# Redesigning a nanobody against a BrnT family toxin

The target is a BrnT family toxin from Cyanophyceae, possibly a single domain of it: MFPLQKEAEMVFFDPLAIHDLDPGCITEERFIAVGMGNMGSLLVVIYTLRGEVIRLISARRATKQERKTYEKGI

The starting nanobody, numbered sequentially along its chain: EVQLVESGGGLVQTGDSLRLSCAASGSISRIIIMAWFRQAPGKQRELVARVISNGSTNYADFAKVRFTISRDTAKQTVYLQMSSLRPEDTAVYYCAVTVFRGTYWGQGTQVTVSS

The predicted pose of the binder on its target:
Amino acid sequence: MFPLQKEAEMVFFDPLAIHDLDPGCITEERFIAVGMGNMGSLLVVIYTLRGEVIRLISARRATKQERKTYEKGI
Amino acid sequence: EVQLVESGGGLVQTGDSLRLSCAASGSISRIIIMAWFRQAPGKQRELVARVISNGSTNYADFAKVRFTISRDTAKQTVYLQMSSLRPEDTAVYYCAVTVFRGTYWGQGTQVTVSS
Repeated sequence: MFPLQKEAEMVFFDPLAIHDLDPGCITEERFIAVGMGNMGSLLVVIYTLRGEVIRLISARRATKQERKTYEKGI
Repeated sequence: EVQLVESGGGLVQTGDSLRLSCAASGSISRIIIMAWFRQAPGKQRELVARVISNGSTNYADFAKVRFTISRDTAKQTVYLQMSSLRPEDTAVYYCAVTVFRGTYWGQGTQVTVSS
């Protein structure tokens, strides 16, 4: 379990989270989510489907530019 | 739990079009990905197309030109428009819906394309 994993899981319950394909990985399909964690931080979460289950790969706090993109989708 | 109902399959001729529908119902967590897969006799199940919750789509190479995935978010329904059908498209087509905890599968709808 990586340090932000529990907070990152809460992104998947943010109804405003933005999900997309991760353009930076061509060797496997990865996805990116931008959404709110439970402690009020906007996070960027990278995930994949392992079999039929979402597997979180990494999470970090969003940059100012990523926050602007999230806020425009609101 | 989530229930998925596919419809729109059938027997058609080469060159015809079909539109498949899949409606999701039940106690649904936020849907993140909706997808169509297919499985021909004797072959492994393969992805046809996905739509991500932001509207982005992703297609298998064989589907990129002839098939279009779309969704109606209000009805929690995903569609697959299939055009210029060929005998090699004959398969059972399955709807899949992914939420955080896992993926739900429909029972499948048969598409048969005759010469």

Every structure here is computed, and every effect on binding is a prediction from the modelled interface, not a measurement.

1. What does I33L+R50Y+S53V do to the starting nanobody? It is predicted to weaken binding, so the starting design remains the current lead. There, the nanobody's I33 in CDR1 and R50 in CDR2 rest against the target's F31, R50 forms a salt bridge with target E29, and S53 only grazes target H19. The mutant cannot be placed reliably on the target. Tyrosine has no positive charge to offer E29, which is one plausible cost.

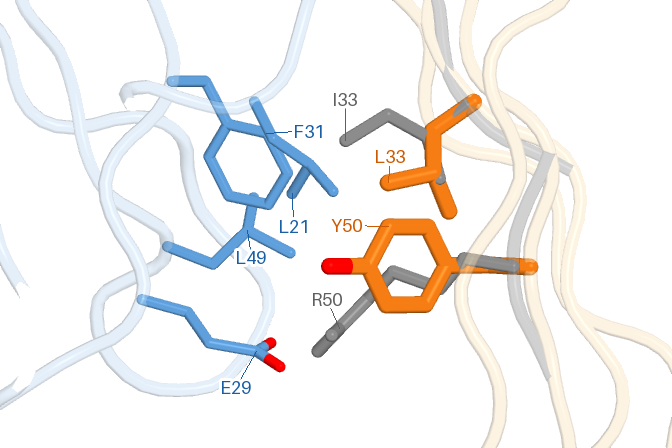
R50Y and I33L overlaid on the earlier pose near target E29 and F31, with old side chains in gray, new ones in orange and target residues in blue. In every panel, a dashed line is a polar contact in that particular model; the text follows the consensus of the predictions, so the two can differ.

2. How does R30I+F100P+T103S fare? Predicted affinity falls. In the current lead, R30 hydrogen-bonds to the backbone of target D14 and A17, F100 in CDR3 lies against target E9, F12, F13 and I54, and T103 hydrogen-bonds to the backbone of target E52. The mutant's contacts are uncertain, but isoleucine cannot make side-chain hydrogen bonds, and proline removes an aromatic ring while constraining the loop.

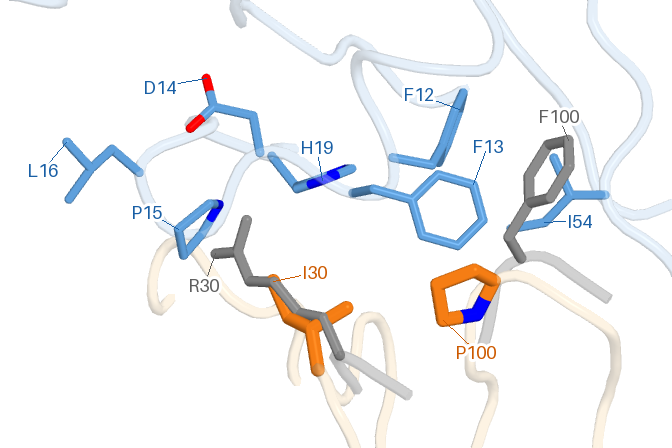
F100P and R30I overlaid on the earlier pose, beside target F12, F13, P15 and I54.

3. What happens with R30P+F100W? Predicted affinity rises sharply, and this mutant becomes the current lead. The nanobody's P30 gives up arginine's hydrogen bonds and sits against target F13 and P15. W100 keeps the phenylalanine's partners and also reaches target L56, while nanobody I33 picks up target L49. A compact proline ring and a broad indole both seem suited to this largely hydrophobic surface, although their contributions cannot be separated.

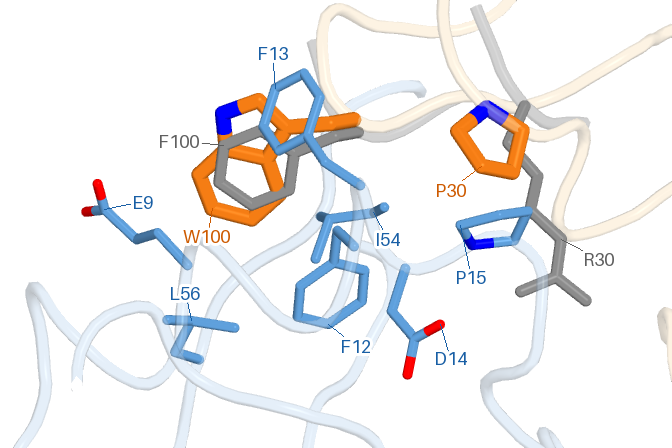
F100W and R30P among target F12, F13, P15, I54 and L56.

4. Where does I33F+W100I take the design? The pair is predicted to weaken binding and is dropped. The nanobody's F33 adds target Y47 and I54 to its neighbours, as does I32, but I100 no longer reaches target E9 or L56. Nanobody R50 also loses touch with target F31, and N58 with target L21. The smaller side chain at 100 may give away more than the extra packing in CDR1 returns.

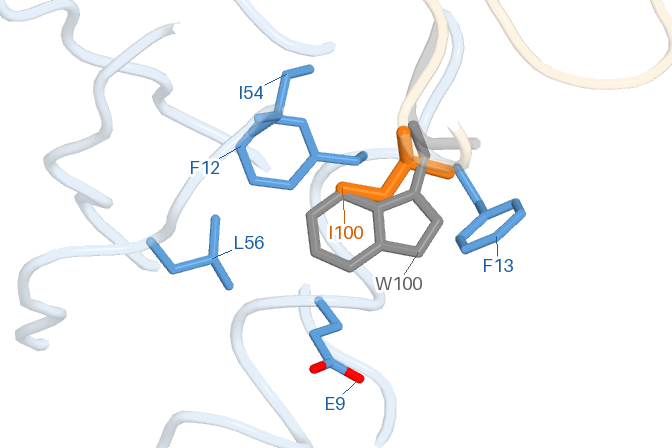
W100I with target E9, F12, F13, I54 and L56.

5. What is the effect of I32V+T57W+W100H? Predicted affinity decreases steeply. The current lead uses I32 against target F12 and H19, and W100 against the patch around target F12 and F13, while T57 just brushes target L21. No dependable complex emerges for the mutant. Valine and histidine both offer less hydrophobic surface than the residues they replace, which could account for the decline.

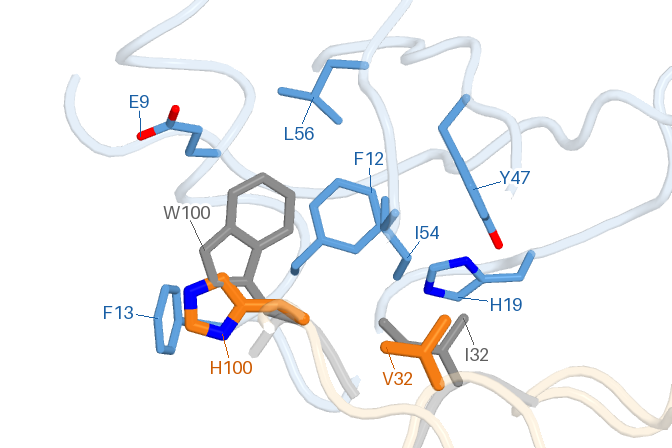
W100H and I32V near target F12, F13, H19 and I54.

6. How does I33T+W100F+T103P compare with the current lead? It is predicted to weaken binding greatly, and its position on the target is unresolved. Threonine puts a polar group where nanobody I33 meets target F31 and L49, and phenylalanine restores the smaller ring at 100. Proline at 103 has no backbone NH to donate, so it may disrupt the backbone pairing with target E52.

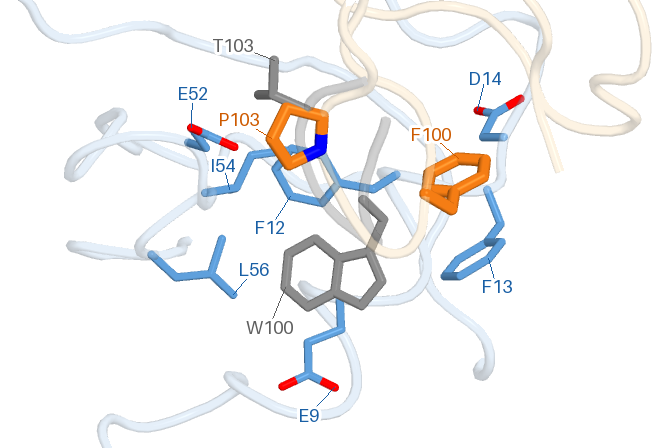
W100F and T103P overlaid on the earlier pose, with target F12, F13, E52 and I54.

7. What comes of P30G+R50K+S56Y? Predicted affinity falls a long way, with no trustworthy model of the new contacts. Glycine removes the nanobody ring that lies against target F13 and P15 and probably loosens CDR1. Lysine keeps the charge that R50 presents to target E29 but alters its geometry, and tyrosine is far bulkier than the serine that hydrogen-bonds to target D20. Any of these could contribute.

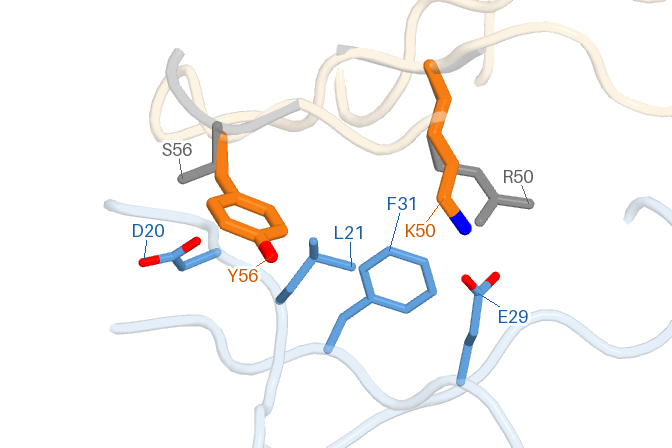
R50K and S56Y overlaid on the earlier pose, near target D20, L21, E29 and F31.

8. What does P30Y+R50H+G102A do? It brings a large decrease in predicted affinity. The nanobody loses the proline beside target F13 and P15, and its mostly neutral H50 is unlikely to replace arginine's salt bridge to target E29. Its G102 had only a glancing contact with target E52. Because the mutant has no reliable placement, this reading rests on the old contacts alone.

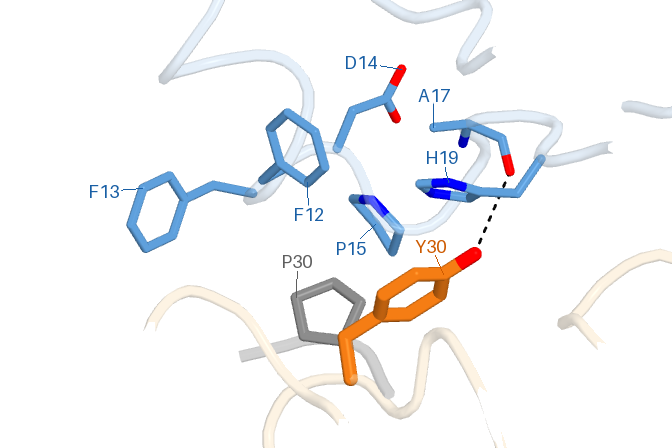
P30Y beside target F12, F13, D14 and P15.

9. How does the nanobody respond to I52G+G102I+T103I? Its predicted affinity falls sharply, and the modelled complex is too uncertain to read. In the current lead, I52 nestles among target H19, D20, L21 and F31, a space that glycine would probably leave empty. The new isoleucines put hydrophobic bulk near target E52 and remove the hydroxyl with which nanobody T103 bonds to that residue's backbone.

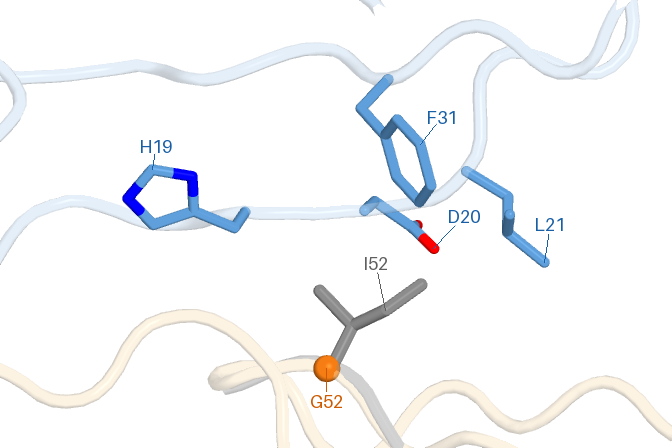
I52G overlaid on the earlier pose, among target H19, D20, L21 and F31.

10. What about S29F+I33L? This pair is predicted to weaken binding substantially. The nanobody's F29 touches target F13, as the serine does, and L33 meets target F31 and L49, as the isoleucine does. With the same partners before and after, the contacts do not explain the result.

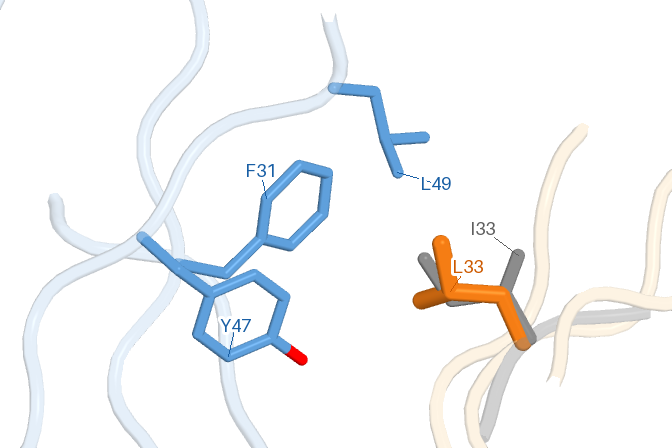
I33L with target F31, Y47 and L49.

11. What follows from S29I+I52L+T57A? Predicted affinity increases, and all three changes pass into the current lead. The nanobody's I29 still meets target F13, L52 keeps target H19, D20, L21 and F31, and A57 still only skims target L21. Nearby, nanobody I32 gains target Y47 and I54, and S53 gains a hydrogen bond to the backbone of target H19 as N54 loses one, along with its packing there. Better hydrophobic fit is a reasonable inference, but no single change can claim it.

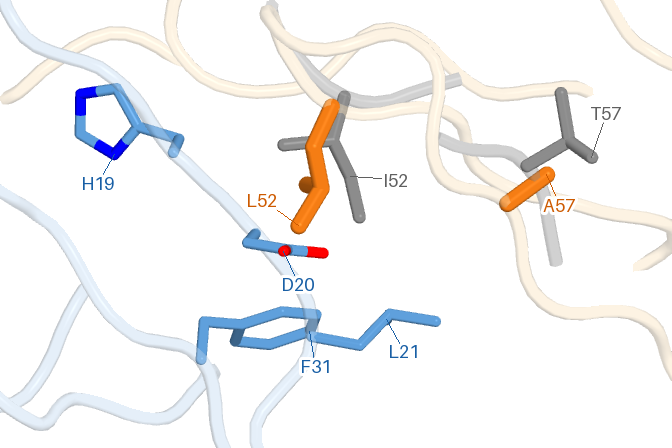
I52L and T57A near target H19, D20, L21 and F31.

12. How does P30A+I32N+N58H turn out? Predicted affinity decreases markedly. The nanobody shifts on the target, and its A30 keeps target P15 but loses F12 and F13. Where I32 lies among target F12, H19, Y47 and I54, N32 hardly reaches H19. The nanobody's H58 stays against target E29 but loses a hydrogen bond to it and the contact with target L21, while S53 and N54 lose hydrogen bonds to target H19. Stripping hydrophobic surface from CDR1 is a likely part of the cost.

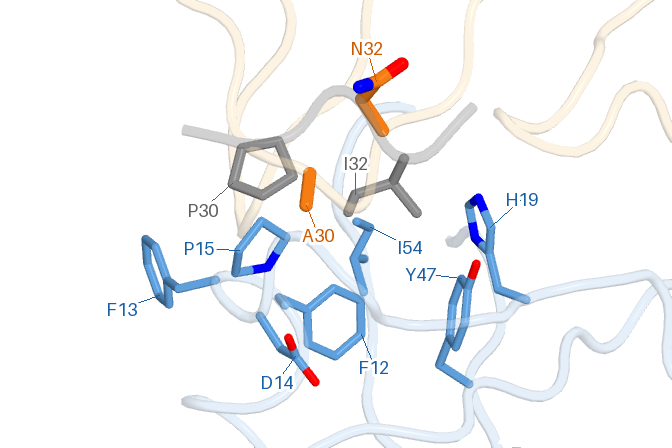
I32N and P30A with target F12, F13, P15, H19, Y47 and I54.

13. What is the result of I33F+S56R+N58K? The combination is predicted to strengthen binding and becomes the current lead. The nanobody's F33 adds target Y47 to F31 and L49, while R56 and K58 turn hydrogen bonds into salt bridges with target D20 and E29, respectively. Contacts with target H19 move from nanobody S53 back to N54, and nanobody L52 and K58 no longer touch target L21. Charge pairing and aromatic packing may both help. I33F also appears in mutant 4, so a change from a losing combination can still belong in a winning one.

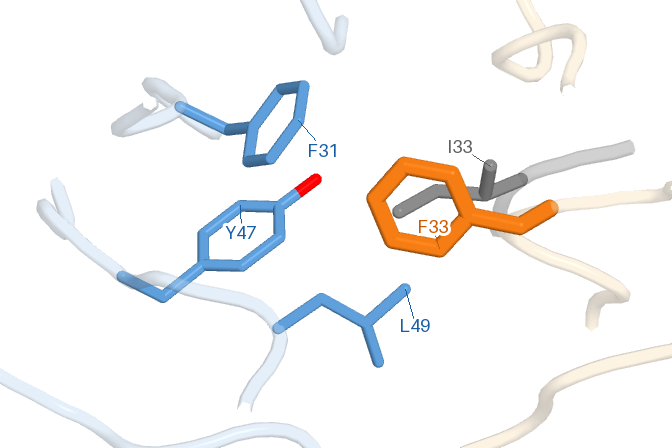
I33F beside target F31, Y47 and L49.

14. What does L52N+S53V+R56H do in CDR2? Predicted affinity falls. The nanobody's N52 holds on to target F31 but loses H19 and D20, and its H56 keeps target L21 without the salt bridge to D20. Although V53 now rests on target H19, nanobody N54 loses its hydrogen bond there and K58 its salt bridge to target E29. The loop appears to need both its hydrophobic packing and its charge pairs.

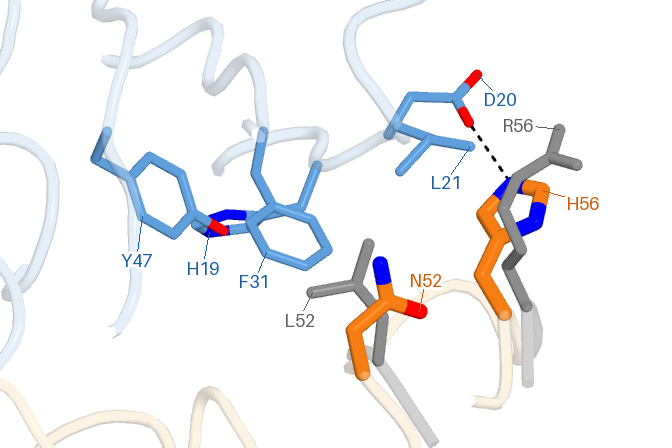
L52N and R56H near target H19, D20, L21 and F31.

15. How does F33N+L52Y fare? It is predicted to weaken binding severely, and no credible arrangement of the complex results. In the current lead, F33 and L52 both touch target F31, with F33 extending to target Y47 and L49. Asparagine is a small, polar substitute on that surface, and tyrosine may be too large for the space that leucine or isoleucine fills.

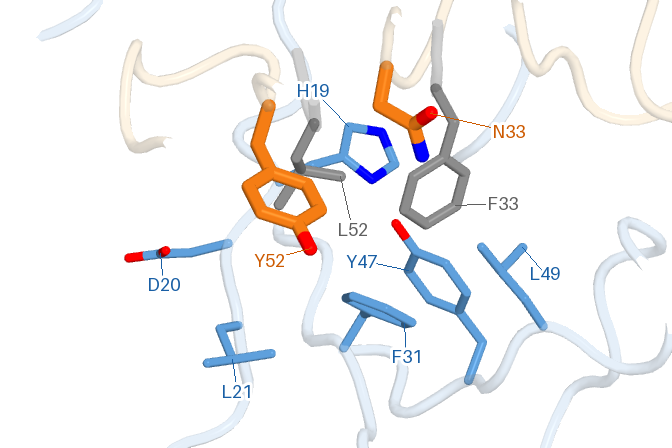
L52Y and F33N among target H19, F31, Y47 and L49.

16. What happens with R50P+S53G+R101G? Predicted affinity decreases. None of the new nanobody residues keeps a consistent contact with the target, so R50's salt bridge to target E29 and its packing on target L49 disappear. Nanobody K58 gains packing against E29, while N54 loses its packing on target H19. Since S53 and R101 make little or no contact beforehand, R50P is the natural suspect, though the glycines could also loosen their loops.

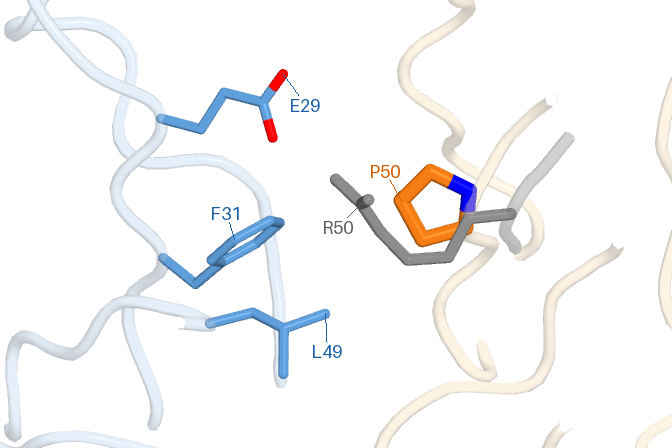
R50P with target E29, F31 and L49.

17. Where does F33M+W100G+T103I leave the design? Predicted affinity falls steeply, and the mutant's placement is uncertain. Glycine deletes the entire nanobody side chain that spans target E9, F12, F13, I54 and L56. Methionine replaces the ring beside target F31 and Y47, and isoleucine lacks the hydroxyl that bonds to the backbone of target E52. Losing the tryptophan is probably costly, but it is not tested alone.

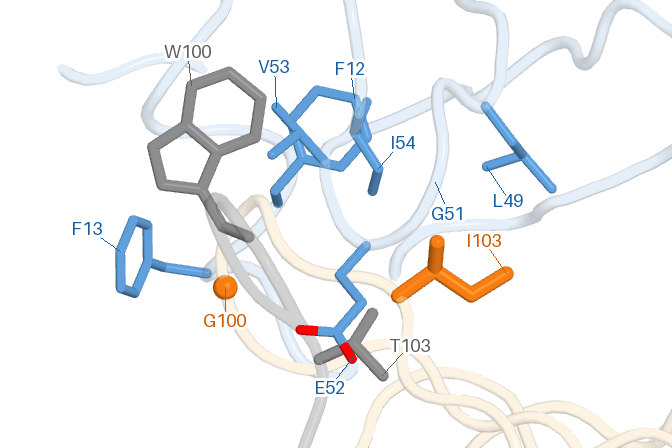
W100G and T103I near target F12, F13, E52 and I54.

18. What is the effect of P30D+K58V+T103S? These changes are predicted to weaken binding greatly. The nanobody's D30 only grazes target F12 and F13, V58 touches target L21 and E29 without a salt bridge, and S103 keeps the hydrogen bond to target E52 but not the packing. Nanobody F37 and R50 gain contacts with E52, yet I29 lets go of target F13, and N54 loses its packing on target H19 and its hydrogen bond to target D20. A carboxylate beside aromatic rings and a missing charge pair are both plausible penalties.

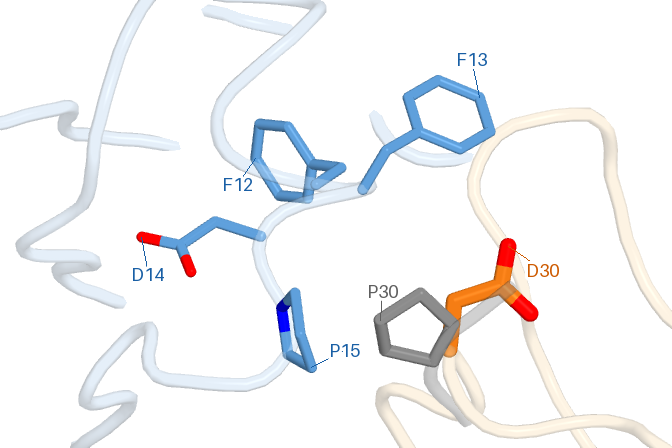
P30D beside target F12, F13, D14 and P15.

19. How does P30F+K58H+V99I compare with the current lead? Predicted affinity decreases sharply. The nanobody's F30 meets target F13 and P15 just as proline does, but its neighbours suffer: I29 loses target F13, and I32 loses target Y47 and I54. Nanobody H58 trades the salt bridge to target E29 for contact with target L21, and I99 remains at the fringe of target I54. Proline may help by shaping CDR1, though the lost charge pair could matter as well.

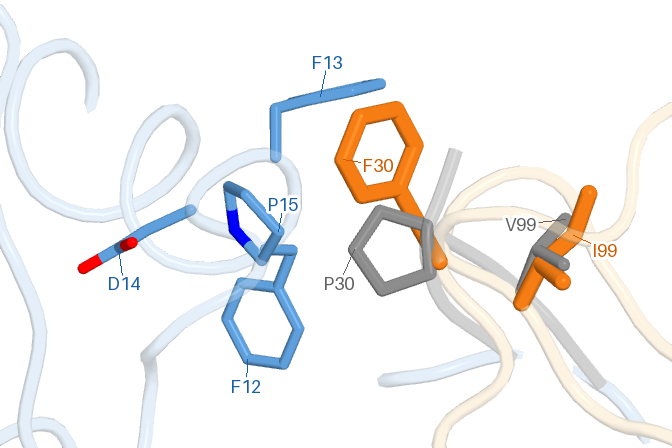
P30F and V99I with target F12, F13, D14 and P15.

The best design overall is mutant 13, which carries S29I+P30's proline from R30P, along with I33F+I52L+S56R+T57A+N58K+F100W. Together these changes are predicted to strengthen binding greatly over the starting nanobody, and the interface is modelled with confidence.

Its sequence is: EVQLVESGGGLVQTGDSLRLSCAASGSIIPIIFMAWFRQAPGKQRELVARVLSNGRAKYADFAKVRFTISRDTAKQTVYLQMSSLRPEDTAVYYCAVTVWRGTYWGQGTQVTVSS

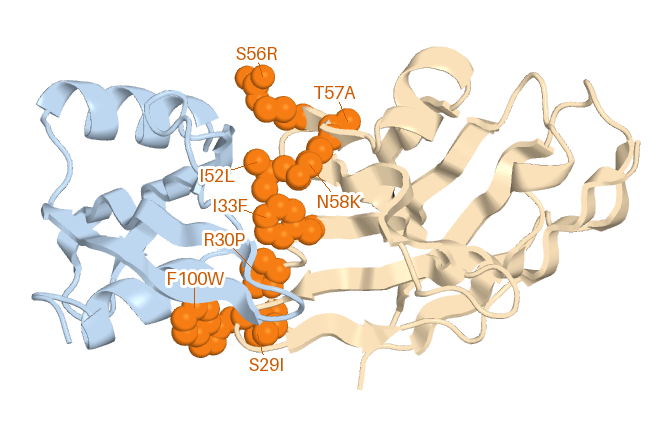
The whole final complex, with the target in pale blue, the nanobody in pale orange and the side chains that differ from the start as orange spheres.

For this target, the predictions favor a hydrophobic centre with polar contacts around it. The target's F12, F13, I54 and L56 are best served by tryptophan at nanobody position 100, with T98 also against I54. In CDR1, the favored set is I29 and P30 against target F13, I32 reaching target F12, H19, Y47 and I54, and F33 on target F31, Y47 and L49. Nanobody position 52 suits a medium aliphatic side chain, such as leucine, beside target H19 and F31.

Around that centre, the predictions favor positive charges facing the target's acids: nanobody R50 and K58 for target E29, and R56 for target D20. The best design also retains hydrogen bonds from nanobody N54 to target H19 and D20, and from T103 and W105 to target E52, although N54 and W105, like T98, are never varied.

The predictions argue against shrinking the nanobody's W100, replacing P30, putting polar residues at 32, 33 or 52, or removing the positive charges in CDR2. Every mutant that replaces T103 also fares worse. Because each mutant combines several changes, these preferences are patterns across combinations, and none is established for a single position alone.